An arginine on a strand of the target, a DUF4440 domain-containing protein from Bacillales, met the starting nanobody in two ways: it paired with a glutamate and lay against an isoleucine, both from CDR3. All structures and binding outcomes here were computed rather than measured.

Target sequence: MTFHFNEAVNDVEDKQLEEHILLLEKQVMEYDYQKLSSLLAEDFREFGNSGTKYTKQDQLDSVINKNSPKHNNRFSVTEFKVNMLSPDVVLATYKTLRERDLKQSLRSSIWQNNGERWQMTFHQGTPTS

Starting nanobody (VHH): QVQLVESGGGLVQAGGSLRLSCAASGFTLSIENIHWYRQAPGKEREWVAAILSYGDTPHYADSVKGRFTISRDNAKNTVYLQMNSLKPEDTAVYYCNVLREDGILQPYDYWGQGTQVTVSA

Predicted structure:
């Protein structure tokens, strides 16, 4: 039986990248202005369920709105998976459960490494039945 | 514009039945979790029932289990609350509610104006 050392190393690196991106996704959900400003790319876009497009500034504005219900929007994340589309571009896909009312959504994000850090360039959620 | 409109309230004797409707416009009701709340005079608004988008799964407060049934008609974009074996303590204004999520950082509540249910002894 031949040991495939390179496959075992790649599995560890893939799991480490996946855990890192998952941490960043959870930080986007924390309603923290400084983290969000660092984590979103300047050309960030999100497509909302209504068909509305959201920019980085839209997300930052929503965080500084004192009426935002930060503590009421906790999410549980499951089925988190990362696919490398290129050495510097990652597709993240996962499921969220919104704990307040048990709403489930499938989500996708594109993350890009700019040479210094990973930033989210795109997000879209799709509610499930 | 997103709108929820309740109807079907009225005056009924104890032991009677009513069917409430919540008609939605401006969004697709089938992909949202829909809640019924009620508020009696001088009391806080209390949760009554919900129907989740996943599997059309109903949930009920203990005080109404076995008496109330929530259902959804996606073709009419409407949620119903069938209320049987009504008691005077069910007297309240009944509200339909959805917590929408348009984007991951863009959640917000919508409420209807409510419909009055009065159960006489």
């Amino acid at each position: 039986m031949t040991f495939h050392f390179n496959e075992a190393v790649n599995d560890v690196e893939d799991k480490q990248l996946e855990e890192h991106i998952l941490l960043l996704e959870k930080q986007v959900m924390e309603y923290d202005y400084q983290k969000l400003s660092s984590l979103l790319a300047e050309d960030f876009r999100e497509f909302g369920n209504s068909g509305t497009k959201y920019t980085k500034q839209d997300q930052l504005d929503s965080v500084i709105n004192k009426n935002s219900p930060k503590h009421n929007n906790r999410f549980s994340v499951t089925e988190f998976k990362v696919n490398m589309l290129s050495p510097d571009v990652v597709l993240a896909t996962y499921k969220t459960l919104r704990e307040r009312d048990l709403k489930q959504s499938l989500r996708s994000s594109i993350w890009q490494n700019n040479g210094e850090r990973w930033q989210m360039t795109f997000h879209q959620g799709t509610p499930t039945s | 514009q997103v709108q929820l409109v309740e109807s079907g309230g009225g005056l009924v004797q104890a032991g009677g039945s009513l069917r409430l409707s919540c008609a939605a416009s401006g969004f697709t009701l089938s992909i949202e979790n829909i809640h019924w709340y009620r508020q009696a005079p001088g009391k806080e608004r209390e949760w009554v029932a919900a129907i989740l988008s996943y599997g059309d799964t109903p949930h009920y407060a203990d005080s109404v289990k076995g008496r109330f049934t929530i259902s959804r008609d996606n073709a009419k974009n409407t949620v119903y609350l069938q209320m049987n074996s009504l008691k005077p303590e069910d007297t309240a204004v009944y509200y339909c509610n959805v917590l929408r999520e348009d984007g991951i950082l863009q959640p917000y509540d919508y409420w209807g104006q409510g419909t009055q249910v009065t159960v006489s002894a």

That arginine was target Arg107, with numbering sequential along each chain rather than by an antibody scheme. Each design was compared with its parent sequence, the best one up to that point.

## Design 1: E101I

Incorporating E101I in CDR3 reduced predicted affinity. Binder Glu101 had formed the salt bridge with target Arg107, touched target Phe75 and made a backbone hydrogen bond to target Asn49. The variant had no reliable pose, plausibly because isoleucine cannot pair with a charge.

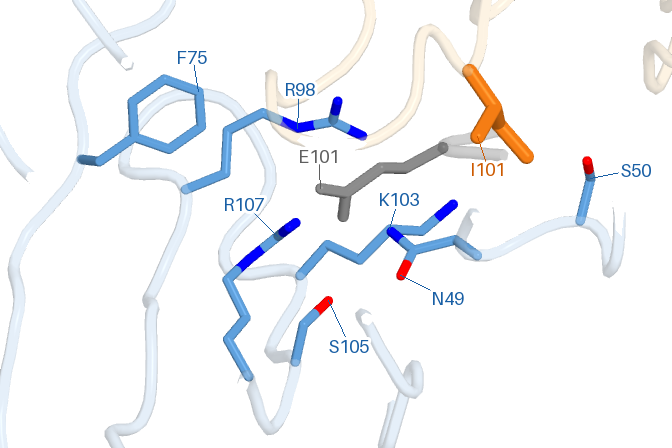
E101I, with the old side chain gray, the new one orange, and target residues including Asn49, Phe75 and Arg107 blue. In every panel, a dashed line is a polar contact in that particular model; a bond that most other predictions lack is treated as absent in the text.

## Design 2: L105V

A quick pass on L105V in CDR3 predicted about the same binding, so the parent sequence stayed. Binder Leu105 had contacted target Tyr31, Leu36, Gln59 and Ser62, and the shorter valine kept only Gln59. Binder Ile104 left target Arg107, while binder Ile31 reached target Asn49, perhaps compensating.

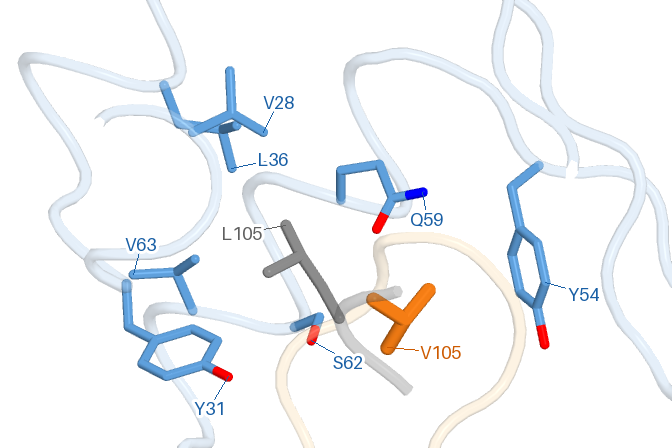
L105V near target Tyr31, Leu36, Gln59 and Ser62.

## Design 3: G55D and D102S

The predicted consequence of G55D and D102S for complex formation was a loss. Binder Asp102 in CDR3 had hydrogen-bonded to target Asn49, Ser50 and Tyr54, while binder Gly55 in CDR2 only grazed target Ser129. The variant could not be placed confidently, and either change could have been responsible.

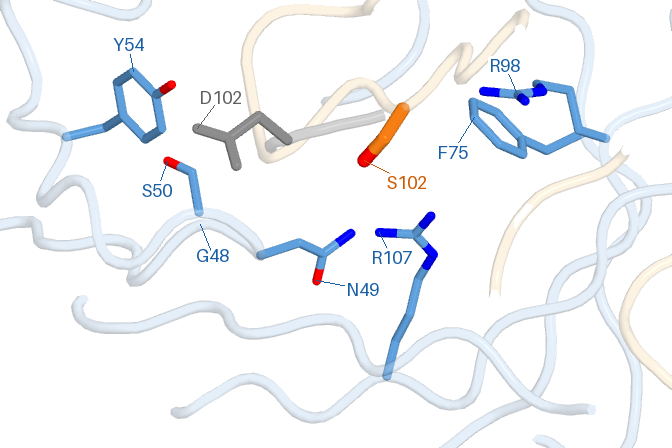
D102S laid onto the parent pose, near target Asn49, Ser50 and Tyr54.

## Design 4: L105Q and D109E

Introducing L105Q and D109E into CDR3 decreased modelled affinity and left the pose uncertain. Glutamine put a polar group where leucine had met target Tyr31 and Leu36. Glutamate lengthened the acid that had paired with target Arg100. Their effects could not be separated.

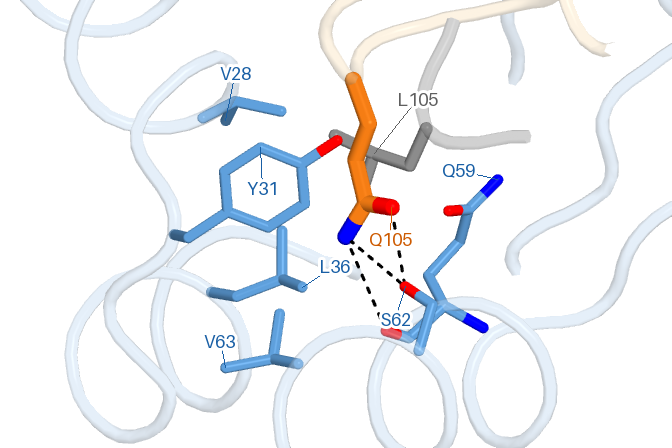
L105Q near target Tyr31, Leu36 and Gln59.

## Design 5: G55A and E101A

Incorporating G55A and E101A lowered predicted affinity, with no dependable pose. Binder Gly55 had hardly engaged the target, whereas alanine at 101 removed the charge facing target Arg107. That loss fitted design 1, although a cost from replacing the glycine remained possible.

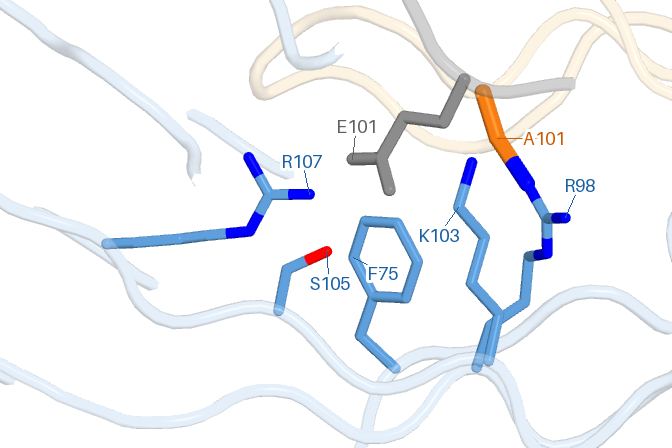
E101A near target Phe75, Arg98 and Arg107.

## Design 6: E32G and Q106N

E32G with Q106N seemed to hurt binding in the prediction. Binder Glu32 in CDR1 had formed a salt bridge with target Lys103, and Gln106 in CDR3 had rested on target Tyr54 and hydrogen-bonded to target Gln59. Glycine lacks the charge and asparagine has less reach, but no trustworthy pose showed which mattered.

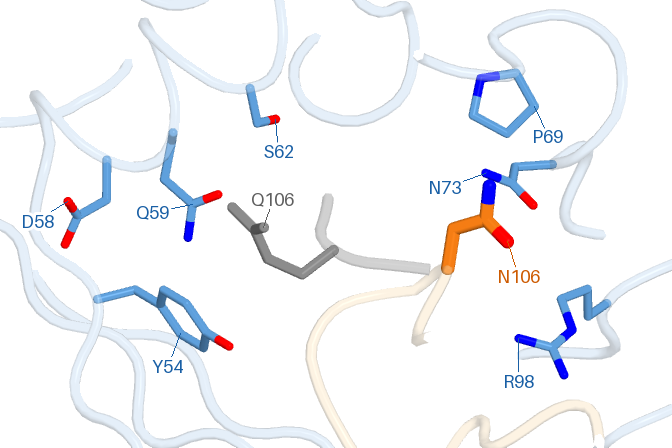
Q106N laid onto the parent pose, near target Tyr54 and Gln59.

## Design 7: I104L and D109K

For I104L and D109K, the computed consequence was weaker binding. Binder Ile104 had sat against target Met29, Arg107 and His123. Lysine at binder position 109 replaced the acidic partner of target Arg100 with a like charge, a plausible source of repulsion, though the pose was unresolved and neither change was isolated.

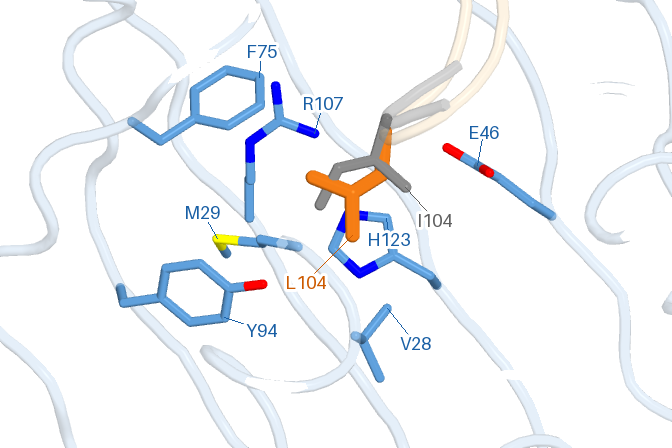
I104L near target Met29, Glu46, Arg107 and His123.

## Design 8: D102K

Introducing D102K increased predicted affinity, and this became the parent sequence. Binder Lys102 gave up the aspartate's hydrogen bonds to target Asn49, Ser50 and Tyr54, and only brushed target Tyr54 and Gln59.

The pose shifted. Binder Glu32 and Arg100 gained contacts with target Ser50, and binder Glu101 now bonded to target Asn49 through its side chain instead of its backbone. Binder Ile104 left target Arg107, and binder Leu105 left target Gln59. The lysine's own contacts did not explain the gain, which may have come from this rearrangement.

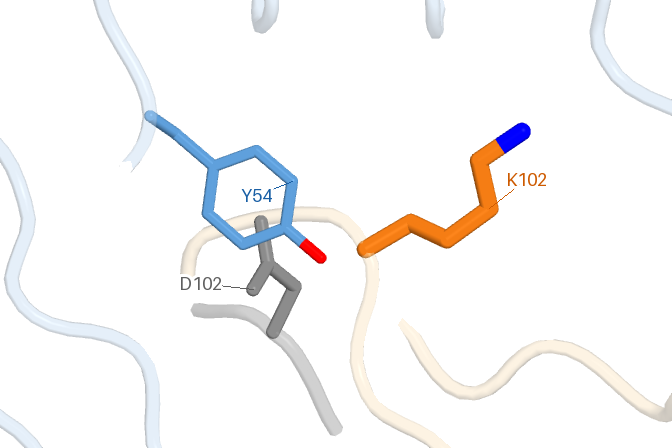
D102K beside target Tyr54, with the old binder laid onto the new pose.

## Design 9: E32M and Y108F

Incorporating E32M and Y108F sharply reduced predicted affinity, and no reliable pose emerged. Binder Glu32 had been bonding to both target Ser50 and Lys103, while Tyr108 in CDR3 only skimmed target Asn67. Losing the carboxylate was the likelier cause, though it was not tested alone.

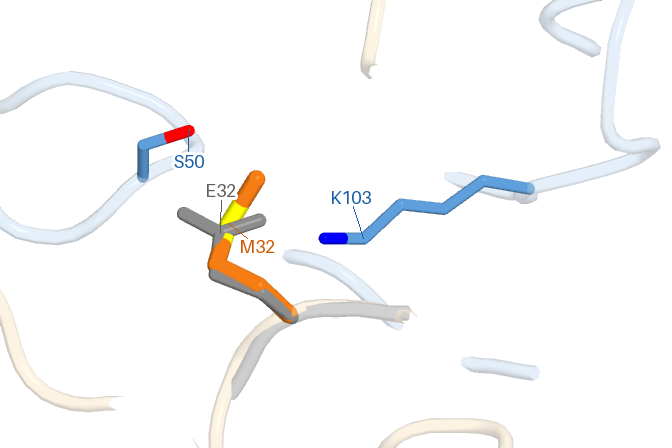
E32M laid onto the parent pose, near target Ser50 and Lys103.

## Design 10: L105D

A quick pass on L105D predicted weaker binding. In the shifted pose, binder Leu105 lay against target Met29, Phe75, Thr96 and Arg107. Aspartate kept the first two contacts and formed a salt bridge with that arginine, but binder Glu101 lost one with target Arg98. The new pairing probably did not repay placing a charge among nonpolar groups.

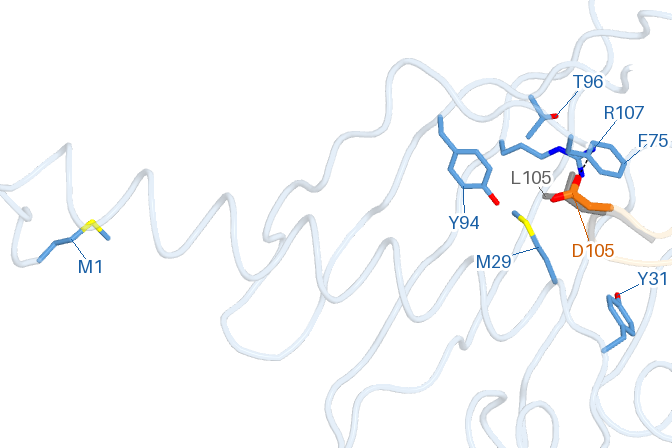
L105D near target Met29, Phe75, Thr96 and Arg107.

## Design 11: N33H and P107Y

N33H and P107Y brought a predicted gain in complex formation, and both were carried forward. In CDR1, His33 traded a hydrogen bond to target Asp101 for packing against target Asp101 and Lys103. In CDR3, Tyr107 kept proline's contacts with target Asn73 and Phe75 and extended to target Arg98 and Arg100. Aromatic rings often lie well against arginines, but the credit belonged to the pair.

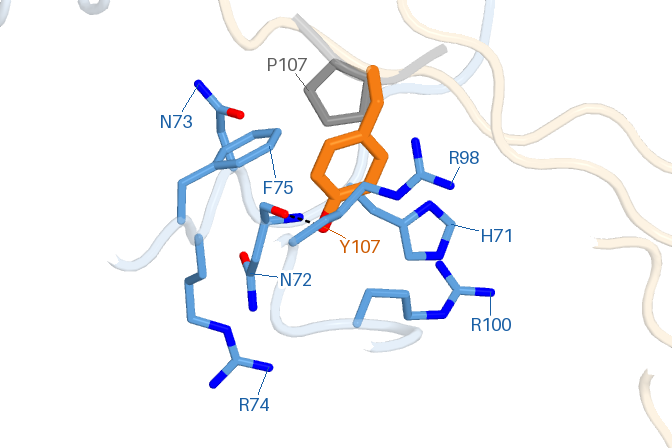
P107Y near target Asn73, Phe75, Arg98 and Arg100.

## Design 12: E32K and Y107M

Introducing E32K and Y107M greatly decreased modelled affinity, leaving no credible pose. Lysine reversed the charge facing target Lys103, and methionine removed the ring lying against target Phe75, Arg98 and Arg100. Both could have contributed.

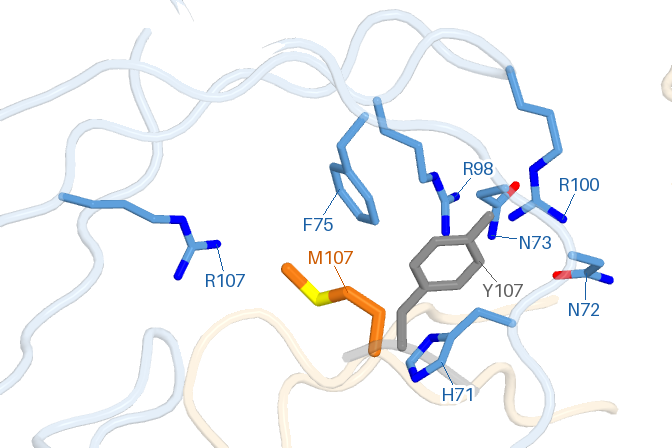
Y107M near target Asn73, Phe75, Arg98 and Arg100.

## Design 13: Q106P

Incorporating Q106P reduced expected affinity. Binder Gln106 had hydrogen-bonded to the backbone of target Met29. Proline touched target Met29, Tyr31 and Pro69 but could not donate that bond. Binder Glu101 and Ile104 also lost backbone hydrogen bonds, suggesting that the rigid ring disturbed CDR3 despite gains elsewhere.

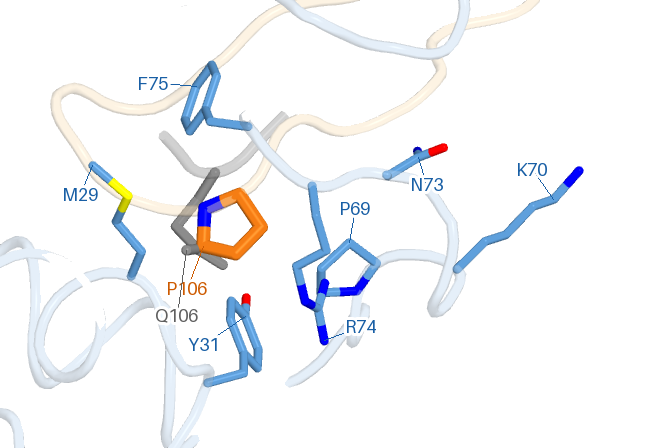
Q106P near target Met29, Tyr31 and Pro69.

## Design 14: E32G and D109E

E32G with D109E seemed to hurt predicted binding severely, and the pose was undetermined. Glycine removed the side chain bonded to target Ser50 and Lys103. Glutamate kept the charge facing target Arg100, but its extra length may also have carried a cost.

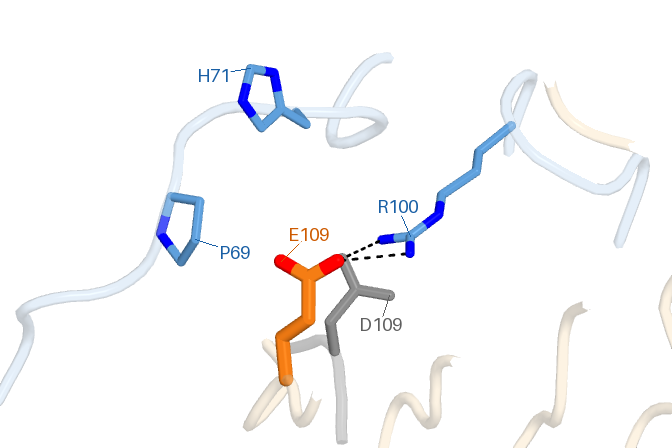
D109E near target Pro69, His71 and Arg100.

## Design 15: E32T and N97D

The computed consequence of E32T and N97D was a large loss of binding. Binder Thr32 held no stable contact with the target. Asp97 in CDR3 formed a salt bridge with target Arg100, which asparagine had scarcely reached, while binder Tyr107 left target Phe75. The new bridge apparently could not offset the losses, including those at target Ser50 and Lys103.

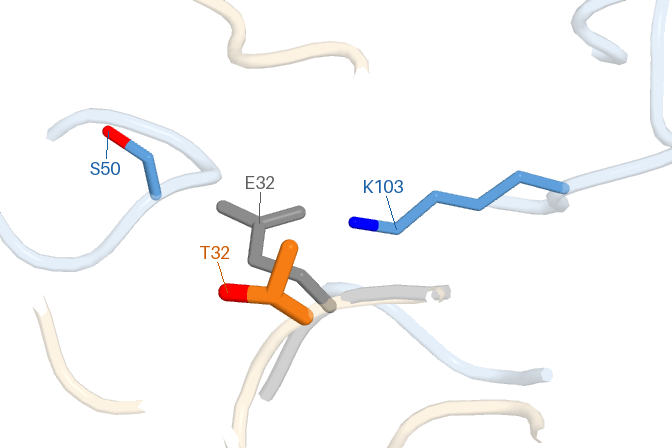
E32T near target Ser50 and Lys103.

## Design 16: R100Y and I104L

Introducing R100Y and I104L into CDR3 increased predicted affinity, and both entered the parent sequence. Binder Tyr100 rested on target Ser50 and hydrogen-bonded to target Thr52, which arginine had only grazed.

Binder Ile104 had contacted target Phe44, Met120 and His123. Leucine lay among target Val28, Met29, Tyr31, Glu46, Gln59 and His123, and its backbone hydrogen bond moved from target Tyr31 to Glu46. I104L had also been part of the loss in design 7, with another partner change and an earlier parent pose, so its own contribution stayed uncertain.

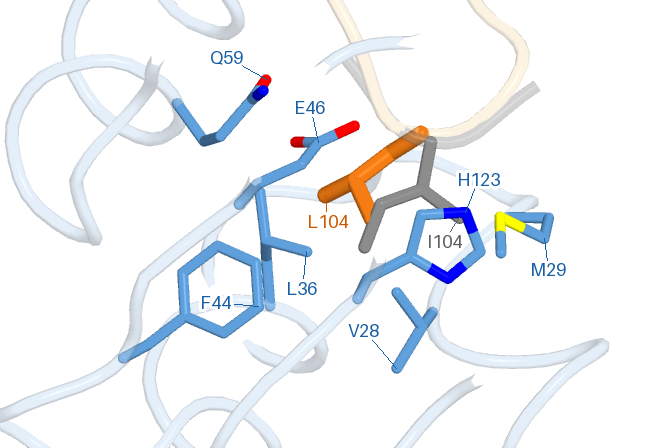
I104L near target Val28, Met29, Phe44, Glu46 and His123.

## Design 17: S53N and Y54L

Incorporating S53N and Y54L in CDR2 boosted predicted affinity, and both were kept. Binder Ser53 had made little contact, whereas Asn53 hydrogen-bonded to the backbone of target Thr128. Binder position 54 moved from target Pro127 and Thr128 to Thr128 and Ser129. Together they may have fitted the target's C-terminus better.

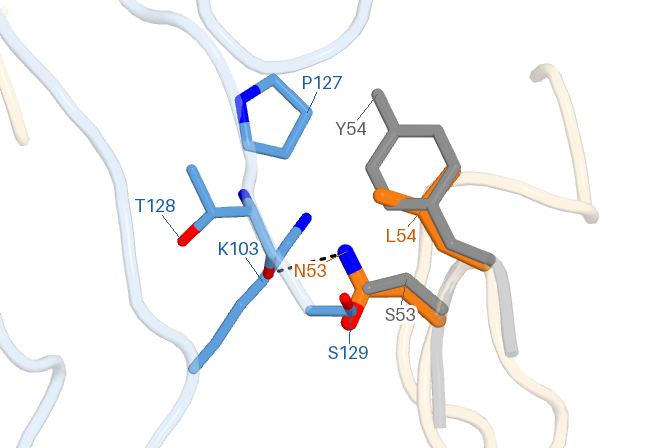
Y54L and S53N near target Pro127, Thr128 and Ser129.

## Design 18: I31E and E101D

A quick pass on I31E with E101D predicted much weaker binding. In CDR1, Glu31 kept the backbone hydrogen bond to target Lys103 but lost isoleucine's packing against target Ser50. Binder Asp101 still bonded to target Asn49 and no longer sat close to the like charge of target Glu46, yet it lost the salt bridge with target Arg107, probably through shorter reach. Either loss could have mattered.

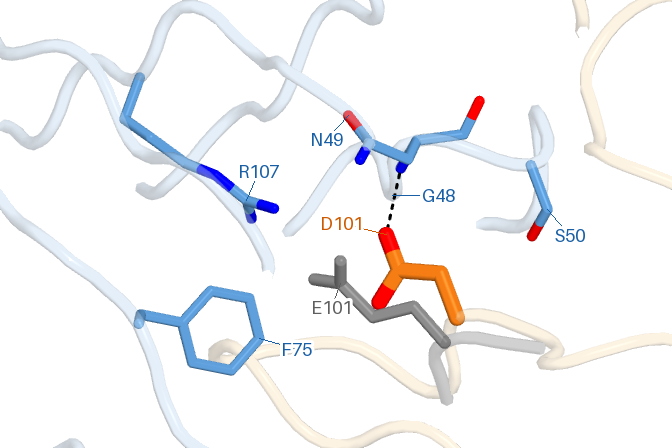
E101D near target Asn49, Ser50 and Arg107.

## The resulting nanobody

Design 17 was the best overall, predicted to bind far better than the start. It carried N33H, S53N, Y54L, R100Y, D102K, I104L and P107Y.

Final sequence: QVQLVESGGGLVQAGGSLRLSCAASGFTLSIEHIHWYRQAPGKEREWVAAILNLGDTPHYADSVKGRFTISRDNAKNTVYLQMNSLKPEDTAVYYCNVLYEKGLLQYYDYWGQGTQVTVSA

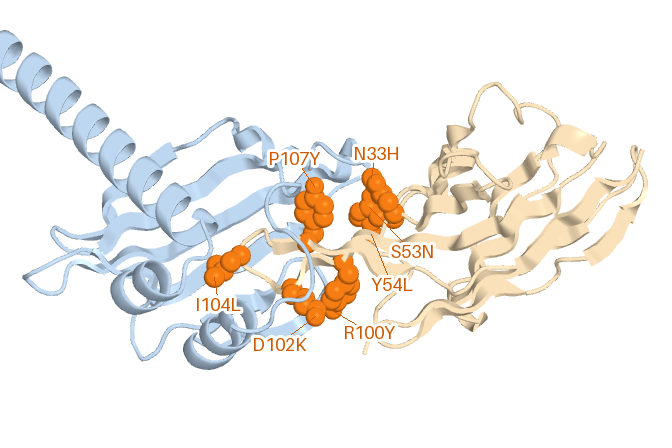
The final complex, with the target pale blue, the binder pale orange and side chains that differ from the start as orange spheres.

## What the predictions favored

The predictions favored binder acids facing the target's basic residues: Glu32 with target Lys103, Glu101 with target Arg107, and Asp109 with target Arg100. Every design that replaced one fared worse, even with another acid, although only position 101 was changed alone.

CDR3 supplied most of the packing, with Leu104 by target Val28, Met29 and His123, Leu105 by target Met29 and Phe75, and Tyr107 across target Phe75, Arg98 and Arg100. Binder Tyr100, Gln106 and Asn53 added hydrogen bonds, while His33 and Leu54 added packing from the other loops. At binder position 102, lysine in a shifted pose was preferred to a well-bonded aspartate.

The predictions argued against removing or reversing those three acidic charges, placing aspartate or possibly glutamine at binder position 105, and putting proline at 106. A new salt bridge did not ensure a gain when established contacts were lost with it.